Client: A phenylalanine on a short helix near the start of the chain stands out at this site. The target is a peptidase S24/S26A/S26B/S26C domain-containing protein from Oscillospiraceae, and the binder is a nanobody.

Target: MSKATFEEIIQRDGKLIYTNKGNSMMPLIKEGRDLLVIERTNGRLKRFDVPLYKRDTGQYVLHRIMRVRKNDYVICGDNRINYEYGITDRHIIGVLTAVIRNGKELSVHSMKYKAYVYLWYLLLPLRFVLIKTRNLIRRIRKKR

Starting nanobody: EVQLVESGGGLVQAGGSLRLSCVASGIGASLDAMAWYRQPPGNERDWVATIHNKNVLYADSVKGRFTVSRDNAKNTLYLQMNSLEPEDTATYYCWDVDRMIWGQGTLVTVSS

Here is the predicted structure of the unmutated complex.
Amino acid sequence: MSKATFEEIIQRDGKLIYTNKGNSMMPLIKEGRDLLVIERTNGRLKRFDVPLYKRDTGQYVLHRIMRVRKNDYVICGDNRINYEYGITDRHIIGVLTAVIRNGKELSVHSMKYKAYVYLWYLLLPLRFVLIKTRNLIRRIRKKR
Amino acid sequence: EVQLVESGGGLVQAGGSLRLSCVASGIGASLDAMAWYRQPPGNERDWVATIHNKNVLYADSVKGRFTVSRDNAKNTLYLQMNSLEPEDTATYYCWDVDRMIWGQGTLVTVSS
Repeated sequence: MSKATFEEIIQRDGKLIYTNKGNSMMPLIKEGRDLLVIERTNGRLKRFDVPLYKRDTGQYVLHRIMRVRKNDYVICGDNRINYEYGITDRHIIGVLTAVIRNGKELSVHSMKYKAYVYLWYLLLPLRFVLIKTRNLIRRIRKKR
Repeated sequence: EVQLVESGGGLVQAGGSLRLSCVASGIGASLDAMAWYRQPPGNERDWVATIHNKNVLYADSVKGRFTVSRDNAKNTLYLQMNSLEPEDTATYYCWDVDRMIWGQGTLVTVSS
């Protein structure tokens, strides 16, 4: 059985239909609910773009750009408070262009998507509270 | 190790139908996020459809004619192909999105 990397598919097809694992991009993206359209990039990415990138460790990650710096990107998951540094254009495999949910496409160019991005990040202090509240609830549910 | 095996390919006349199967086997085998690709003769592999839970996305060229379904009890992914055209002639592959593995492929030939 041959194995094909996400890089190879995007290079060949220009597009990859992807699924995210975990909850790092909640509430926008939920594991098991959403399909994700990842497309080849055309140069430097912008603030709030959501790249699929591969860390030097080989791990594939889908998180949001919070700031574009001269030589790298500052990145954070929508459901995270810790920032990641040192991700460069070389690490980037593709960029999110749409979320497929219940058979309907939510484009990253749509008003609905843009409203989510700006509201979520304009309310950064409250995002802190929301994330901490959810983390507390998860600790309460950890007992098995 | 998980293995994917496609079957159900063959020769069919234009306008006909075929159903392809992809069986996942091995320790830990399960169908989560799965896709169908096809490789026309002399061309590169093209994406056909992807399924995860109740979400299915189809390439425009097959939308309305092809249907993806699965039977989790049998670890089998299906591709129902209706209204086949000569342009649908290809080797069809299933692909496991998370494991990044291909099956061996099954040849579909659509004659005029």

Consultant: That is the target's Phe6, which meets the binder's CDR3 loop. CDR2 lies against the target's Ile17, Leu35 and Ile100 and the loop around Gly32. Numbering runs sequentially along each chain, without an antibody scheme. All structures and binding effects here are computed, not measured.

Client: In CDR3, Asp98 hydrogen-bonds to the target's Thr19 and forms a salt bridge with Lys21, while Met100 rests against Lys3, Thr5, Phe6 and Tyr60. Suppose D98S and M100Q were present. Would the binder be poorer?

Consultant: No, it is predicted to be better, and becomes the current lead. Ser98 gives up both interactions, but Gln100 keeps most of the packing and adds a hydrogen bond to the target's Phe6 backbone. That bond may outweigh an exposed salt bridge, though the swaps come together.

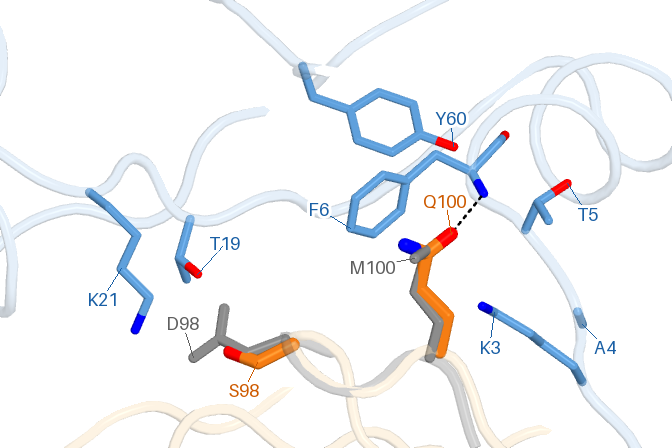
M100Q and D98S near the target's Phe6, Thr19 and Lys21, with old side chains gray, new ones orange and target residues blue. In every panel, a dashed line is a polar contact in that particular model; the description keeps to bonds found in a majority of the models.

Client: In CDR2, Thr50 touches the target's Ile17, Asn53 bonds to the Gly32 backbone, and Asn55 to the backbone of Arg33 and Ile100. Your call on T50N, N53K and N55T: keep, cut or indifferent?

Consultant: Cut; predicted binding worsens sharply, and no reliable pose emerges. Losing the asparagines' backbone bonds is a plausible cause, but no single swap can be blamed.

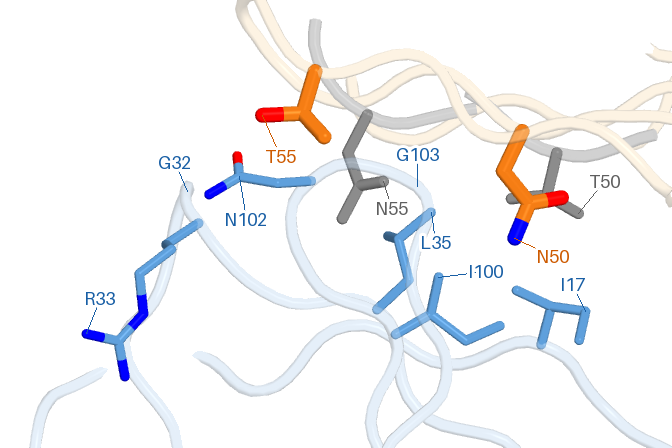
N55T and T50N with the target's Ile17, Arg33, Leu35 and Ile100.

Client: His52 in CDR2 leans on the target's Thr19 and Gly32. Does H52G cost us anything?

Consultant: No, it gains predicted binding and becomes the current lead. Gly52 only grazes the target's Leu35. The binder's Asn53 loses its bond to Gly32, while Asn55 gains one to the target's Asn102 backbone. Removing the ring may let the loop settle more comfortably.

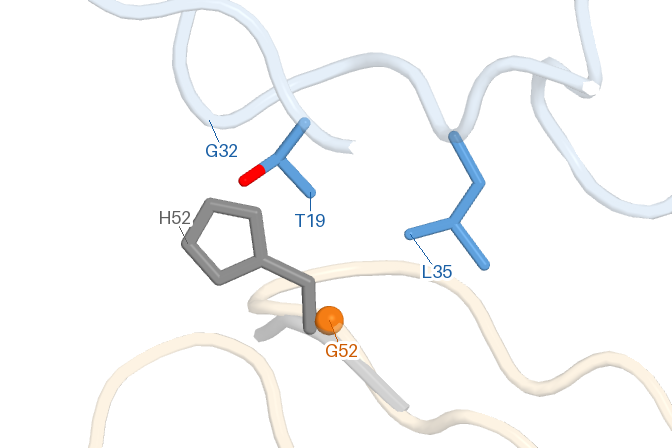
H52G beside the target's Thr19, Gly32 and Leu35.

Client: Asn55 now bonds to the target's backbone at Arg33, Asn102 and Gly103. In CDR3, Val97 skims Phe6 and the Ile17 to Thr19 strand, and Ser98 skims Lys21. Can N55Y, V97S and S98L be regarded as beneficial?

Consultant: No, they are predicted to be strongly detrimental, with no dependable placement on the target. Tyrosine probably cannot reproduce the compact amide's bonds, although the other swaps may contribute.

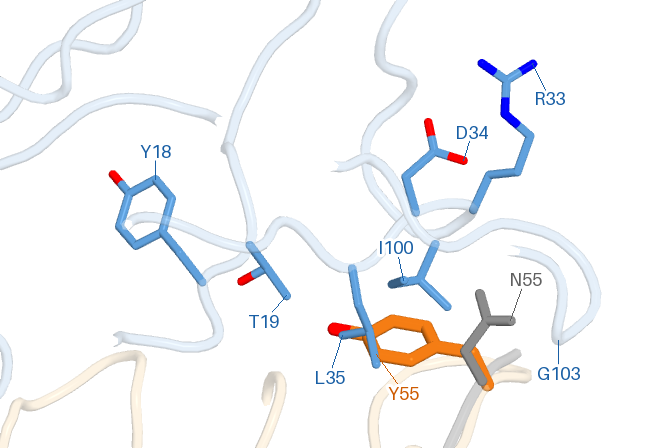
N55Y, with the variant laid onto the earlier pose, near the target's Arg33, Leu35 and Gly103.

Client: Ser98 has that faint contact with the target's Lys21, and Gln100 bonds to the backbone of Ala4 and Phe6. What is the effect of S98D with Q100L?

Consultant: Negative, and heavily so in the prediction. Asp98 recovers its bond to the target's Thr19 and its salt bridge with Lys21, but Leu100 merely touches Lys3 and Phe6. The restored charge pair apparently cannot make up for the lost backbone bonds.

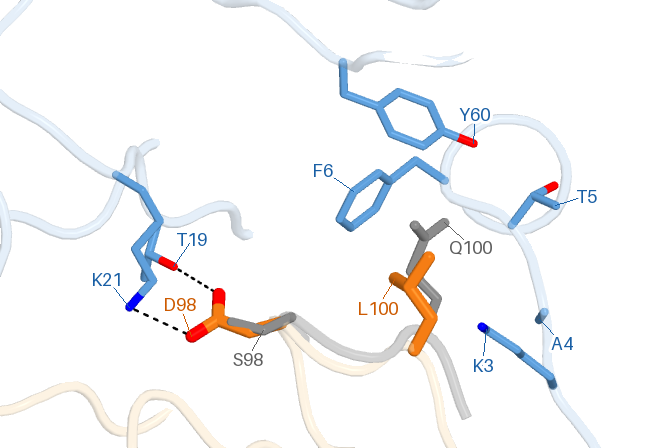
Q100L and S98D with the target's Ala4, Phe6, Thr19 and Lys21.

Client: Lys54 in CDR2 brushes the target's Gly32 and Arg33, and Gln100 still holds Ala4 and Phe6. Does K54T with Q100L make a weaker binder?

Consultant: Yes, it is predicted to be far weaker, and its pose is uncertain. Leucine's lack of a hydrogen-bonding side chain is again a suspect, but K54T could share the blame.

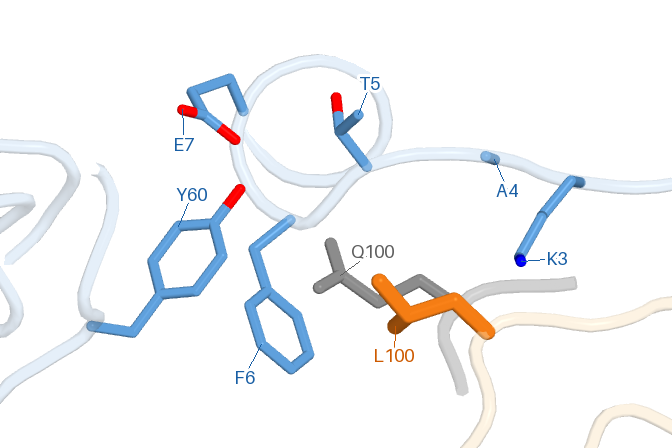
Q100L near the target's Ala4, Phe6 and Tyr60.

Client: Asn53 rests on the target's Gly32. Suppose N53G were present. Would the binder be poorer?

Consultant: No, it is expected to be about as good, so the current lead stays. Gly53 hardly reaches the target's Gly32, suggesting that the asparagine's contact adds little.

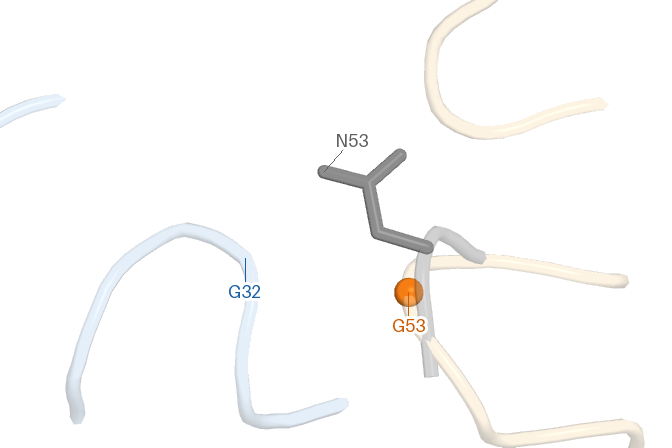
N53G next to the target's Gly32.

Client: Gly52 lightly touches the target's Leu35, Val97 the Ile17 strand, and Ser98 Lys21. Keep or cut G52Q, V97G and S98L?

Consultant: Cut; modelled binding is far worse. The nanobody adopts a different pose, with Gln52 bonding to the target's Lys15 and Ile17 backbone and Leu98 also meeting Lys15. These contacts seem to belong to a poorer fit, perhaps because bulk at 52 disfavors the earlier one.

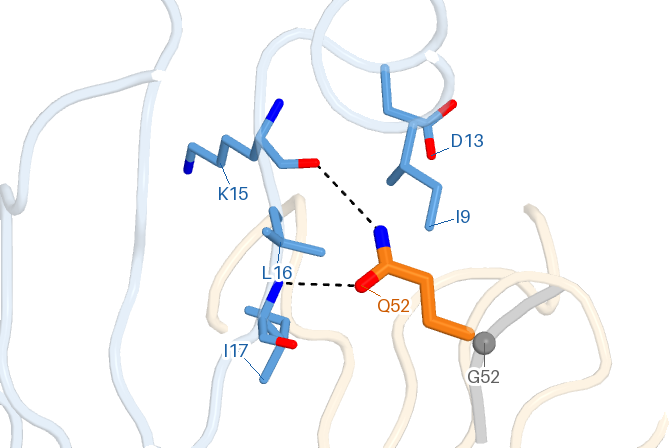
G52Q, with the old binder laid onto the new pose, near the target's Lys15, Leu16 and Ile17.

Client: Thr50 sits against the target's Ile17 and Leu35. Val56 in CDR2 just reaches Leu35, and Arg99 in CDR3 just reaches Lys3. Do T50S, V56F and R99N cost us anything?

Consultant: Yes, much predicted binding is lost. Ser50 keeps the target's Ile17 but loses Leu35, while Phe56 and Asn99 make only glancing contacts. Threonine's methyl group may matter on this hydrophobic patch, but such small contact changes do not fully explain the drop.

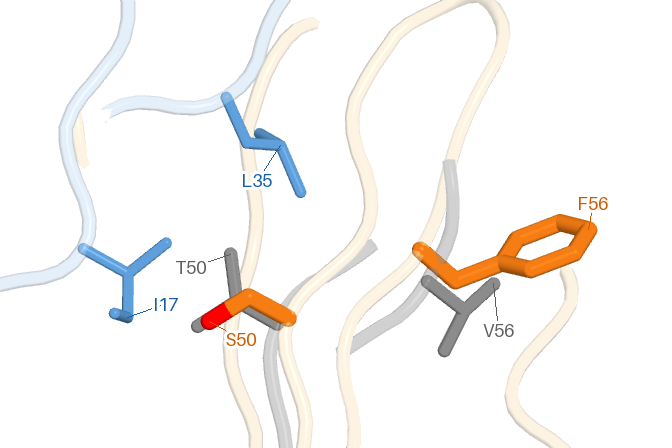
T50S and V56F beside the target's Ile17 and Leu35.

Client: Asn53 touches the target's Gly32, and Leu57 in CDR2 touches Ile17. Trp95 in CDR3 covers Phe6, Ile9 and Leu16 and bonds to the Ala4 backbone. Are N53G, L57V and W95F beneficial?

Consultant: Yes, they are predicted to be, and this variant becomes the current lead. Val57 meets the target's Ile100, and Phe95 keeps Phe6 and Ile9. The binder's Gln100 loses its Ala4 bond but gains one to Tyr60, and Val97 settles on Tyr18. The smaller ring may let CDR3 seat better, though the credit cannot be divided.

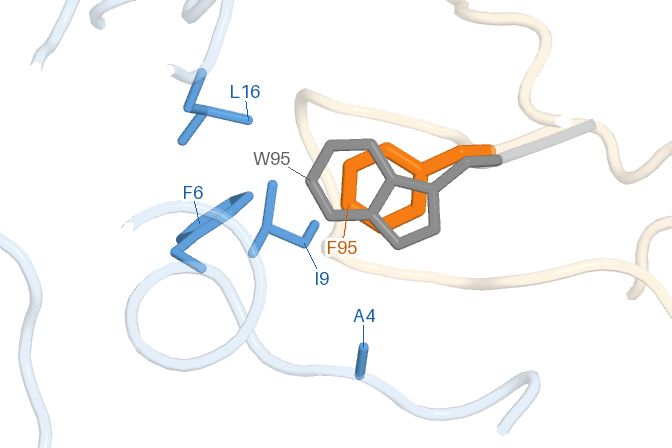
W95F with the target's Ala4, Phe6, Ile9 and Leu16.

Client: Val57 lies against the target's Ile100. What is the effect of V57L?

Consultant: Neutral, by prediction, so valine stays. Leu57 reaches both Ile17 and Ile100 on the target, to no clear advantage. Since N53G alone is also neutral, W95F is the likeliest source of the previous gain, although that is indirect evidence.

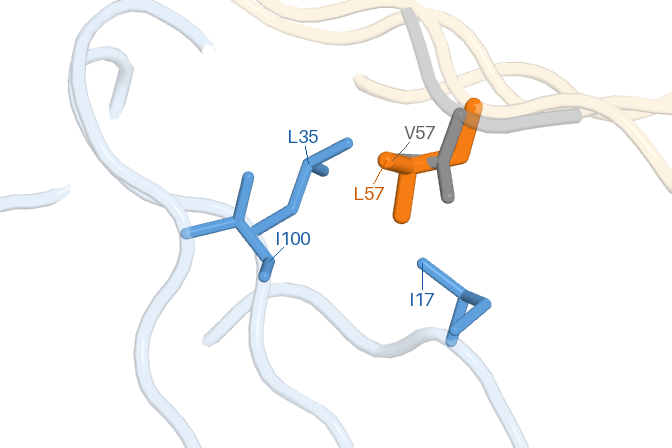
V57L near the target's Ile17, Leu35 and Ile100.

Client: Gly53 grazes the target's Gly32, and Ser98 grazes Thr19 and Lys21. Asn55 bonds to the backbone of Arg33, Ile100, Asn102 and Gly103. Do G53S, N55R and S98V weaken the binder?

Consultant: Yes, greatly in the prediction, and no trustworthy pose is found. Arginine can donate hydrogen bonds but is probably too long for asparagine's niche. Once more, the swap at 55 is not isolated.

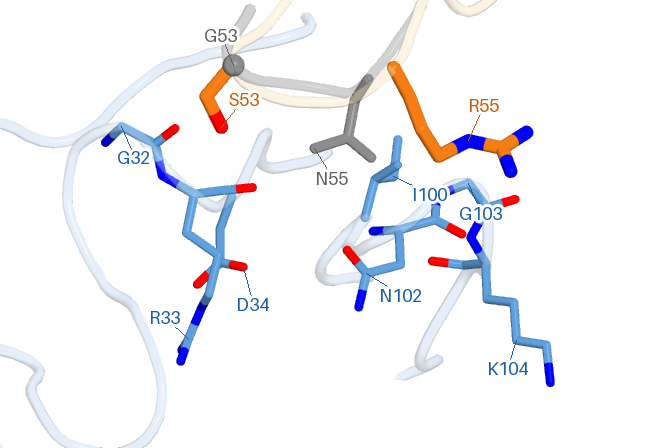
N55R and G53S, with the variant laid onto the earlier pose, near the target's Gly32, Arg33 and Asn102.

Client: Thr50 contacts the target's Ile17 and Leu35, Val57 contacts Ile100, and Ser98 sits loosely by Thr19 and Lys21. Suppose T50I, V57M and S98Q were present. Would the binder be poorer?

Consultant: Yes, it is expected to be much poorer, without a convincing pose. Every swap adds bulk, so crowding is possible, but there are no reliable contacts to show where.

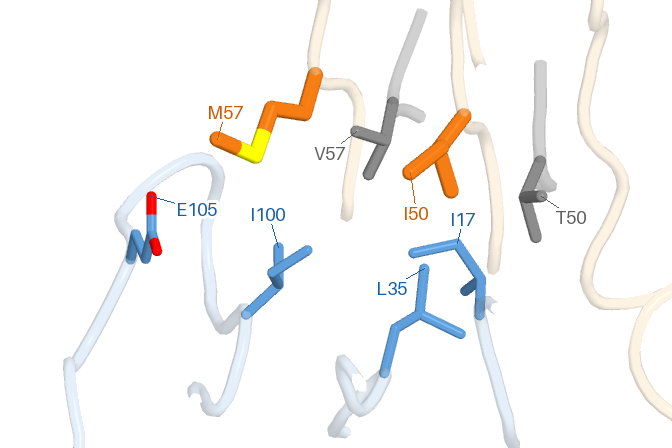
T50I and V57M with the target's Ile17, Leu35 and Ile100.

Client: Val97 rests on the target's Tyr18. Your call on V97Y?

Consultant: Cut; computed binding falls steeply. Tyr97 touches the target's Phe6, Ile17 and Thr19 and bonds to the Ile17 backbone. However, the binder's framework loses the Arg45 salt bridge to Asp13 and the Trp102 bond to Ala4. The large ring probably wins local contacts by shifting the rest of the nanobody.

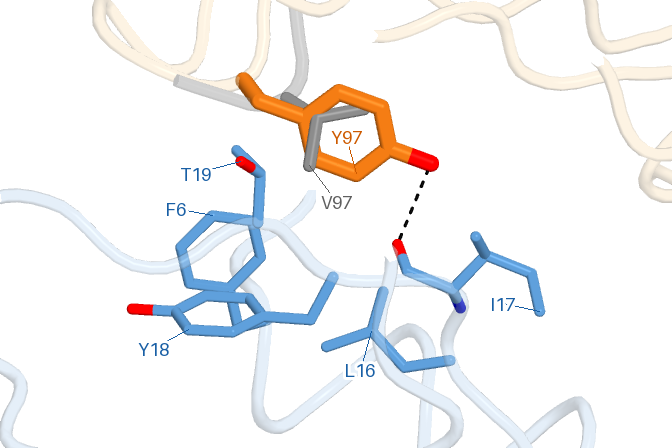
V97Y beside the target's Phe6, Ile17, Tyr18 and Thr19.

Client: Gln100 hydrogen-bonds to the target's Tyr60 and Phe6 backbone. Does Q100M cost us anything?

Consultant: Yes, predicted binding is lost. Met100 lies along the target's Ala4, Thr5 and Phe6 and pairs backbones with Ala4, but both glutamine bonds disappear, and the binder's Phe95 loses Phe6. This suggests that the amide matters, and supports a role for M100Q in the first gain.

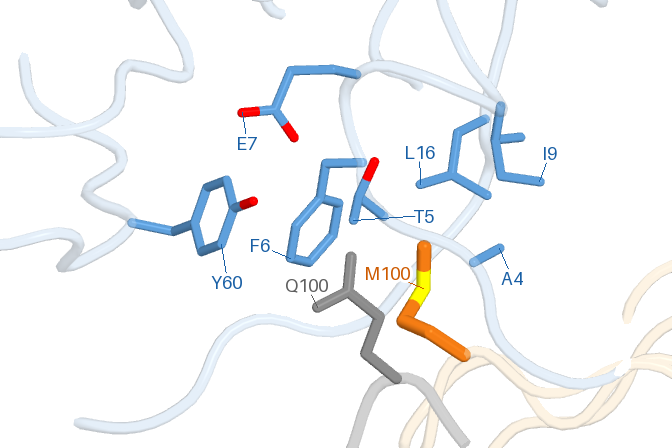
Q100M near the target's Ala4, Thr5, Phe6 and Tyr60.

Client: With Gln100 making those same bonds to the target's Tyr60 and Phe6, is Q100L on its own beneficial?

Consultant: No, it is predicted to be detrimental. Leu100 makes the same contacts as methionine and forfeits the same bonds. Hydrophobic packing seems unable to replace them, which fits the earlier leucine variants too.

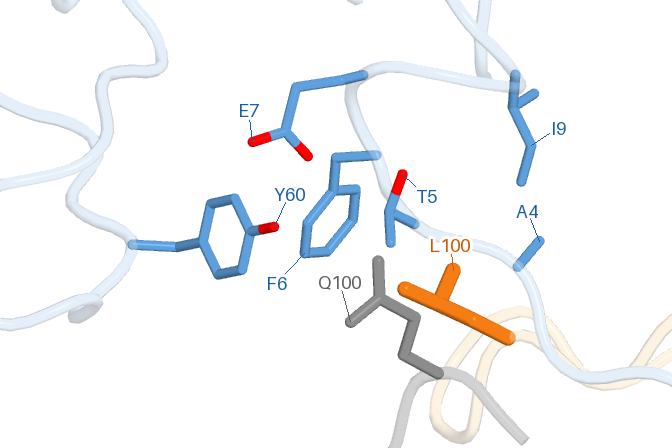
Q100L with the target's Ala4, Thr5, Phe6 and Tyr60.

Client: Which design is best overall, and what does this target want?

Consultant: The current lead, carrying H52G, N53G, L57V, W95F, D98S and M100Q. It is predicted to bind far better than the start, with a confidently modelled interface.

Final nanobody: EVQLVESGGGLVQAGGSLRLSCVASGIGASLDAMAWYRQPPGNERDWVATIGGKNVVYADSVKGRFTVSRDNAKNTLYLQMNSLEPEDTATYYCFDVSRQIWGQGTLVTVSS

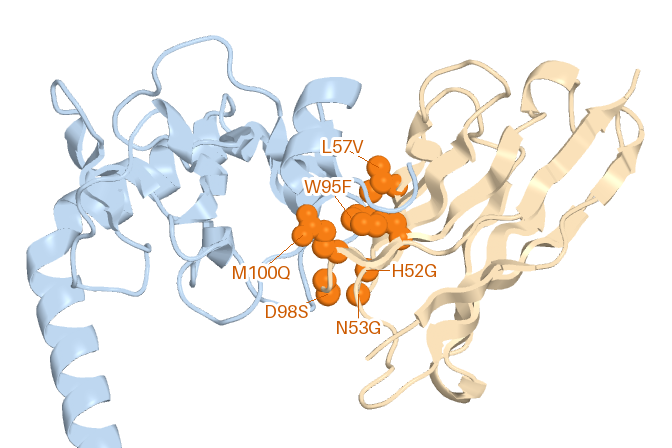
The final complex, with the target pale blue, the binder pale orange and side chains that differ from the start as orange spheres.

Consultant: Around the target's Phe6, the predictions favor glutamine at binder position 100, bonding to backbone and Tyr60, and an aromatic ring at 95, probably best as phenylalanine, against Phe6 and Ile9. Framework Trp102 holds the target's Ser2 to Ala4, while Glu44 and Arg45 pair with its Arg12 and Asp13.

In CDR2, they favor glycine at 52, Thr50 on the target's Ile17 and Leu35, and valine or leucine at 57 on its Ile100. Position 53 accepts asparagine or glycine. Asn55 bonds to the target's loop backbone and appears worth preserving, as does the small Ser98, though both are changed only alongside other residues.

They disfavor methionine or leucine at binder position 100, tyrosine in place of Val97, and bulk at 52. Additional contacts seem to help only when the surrounding fit and backbone bonds survive.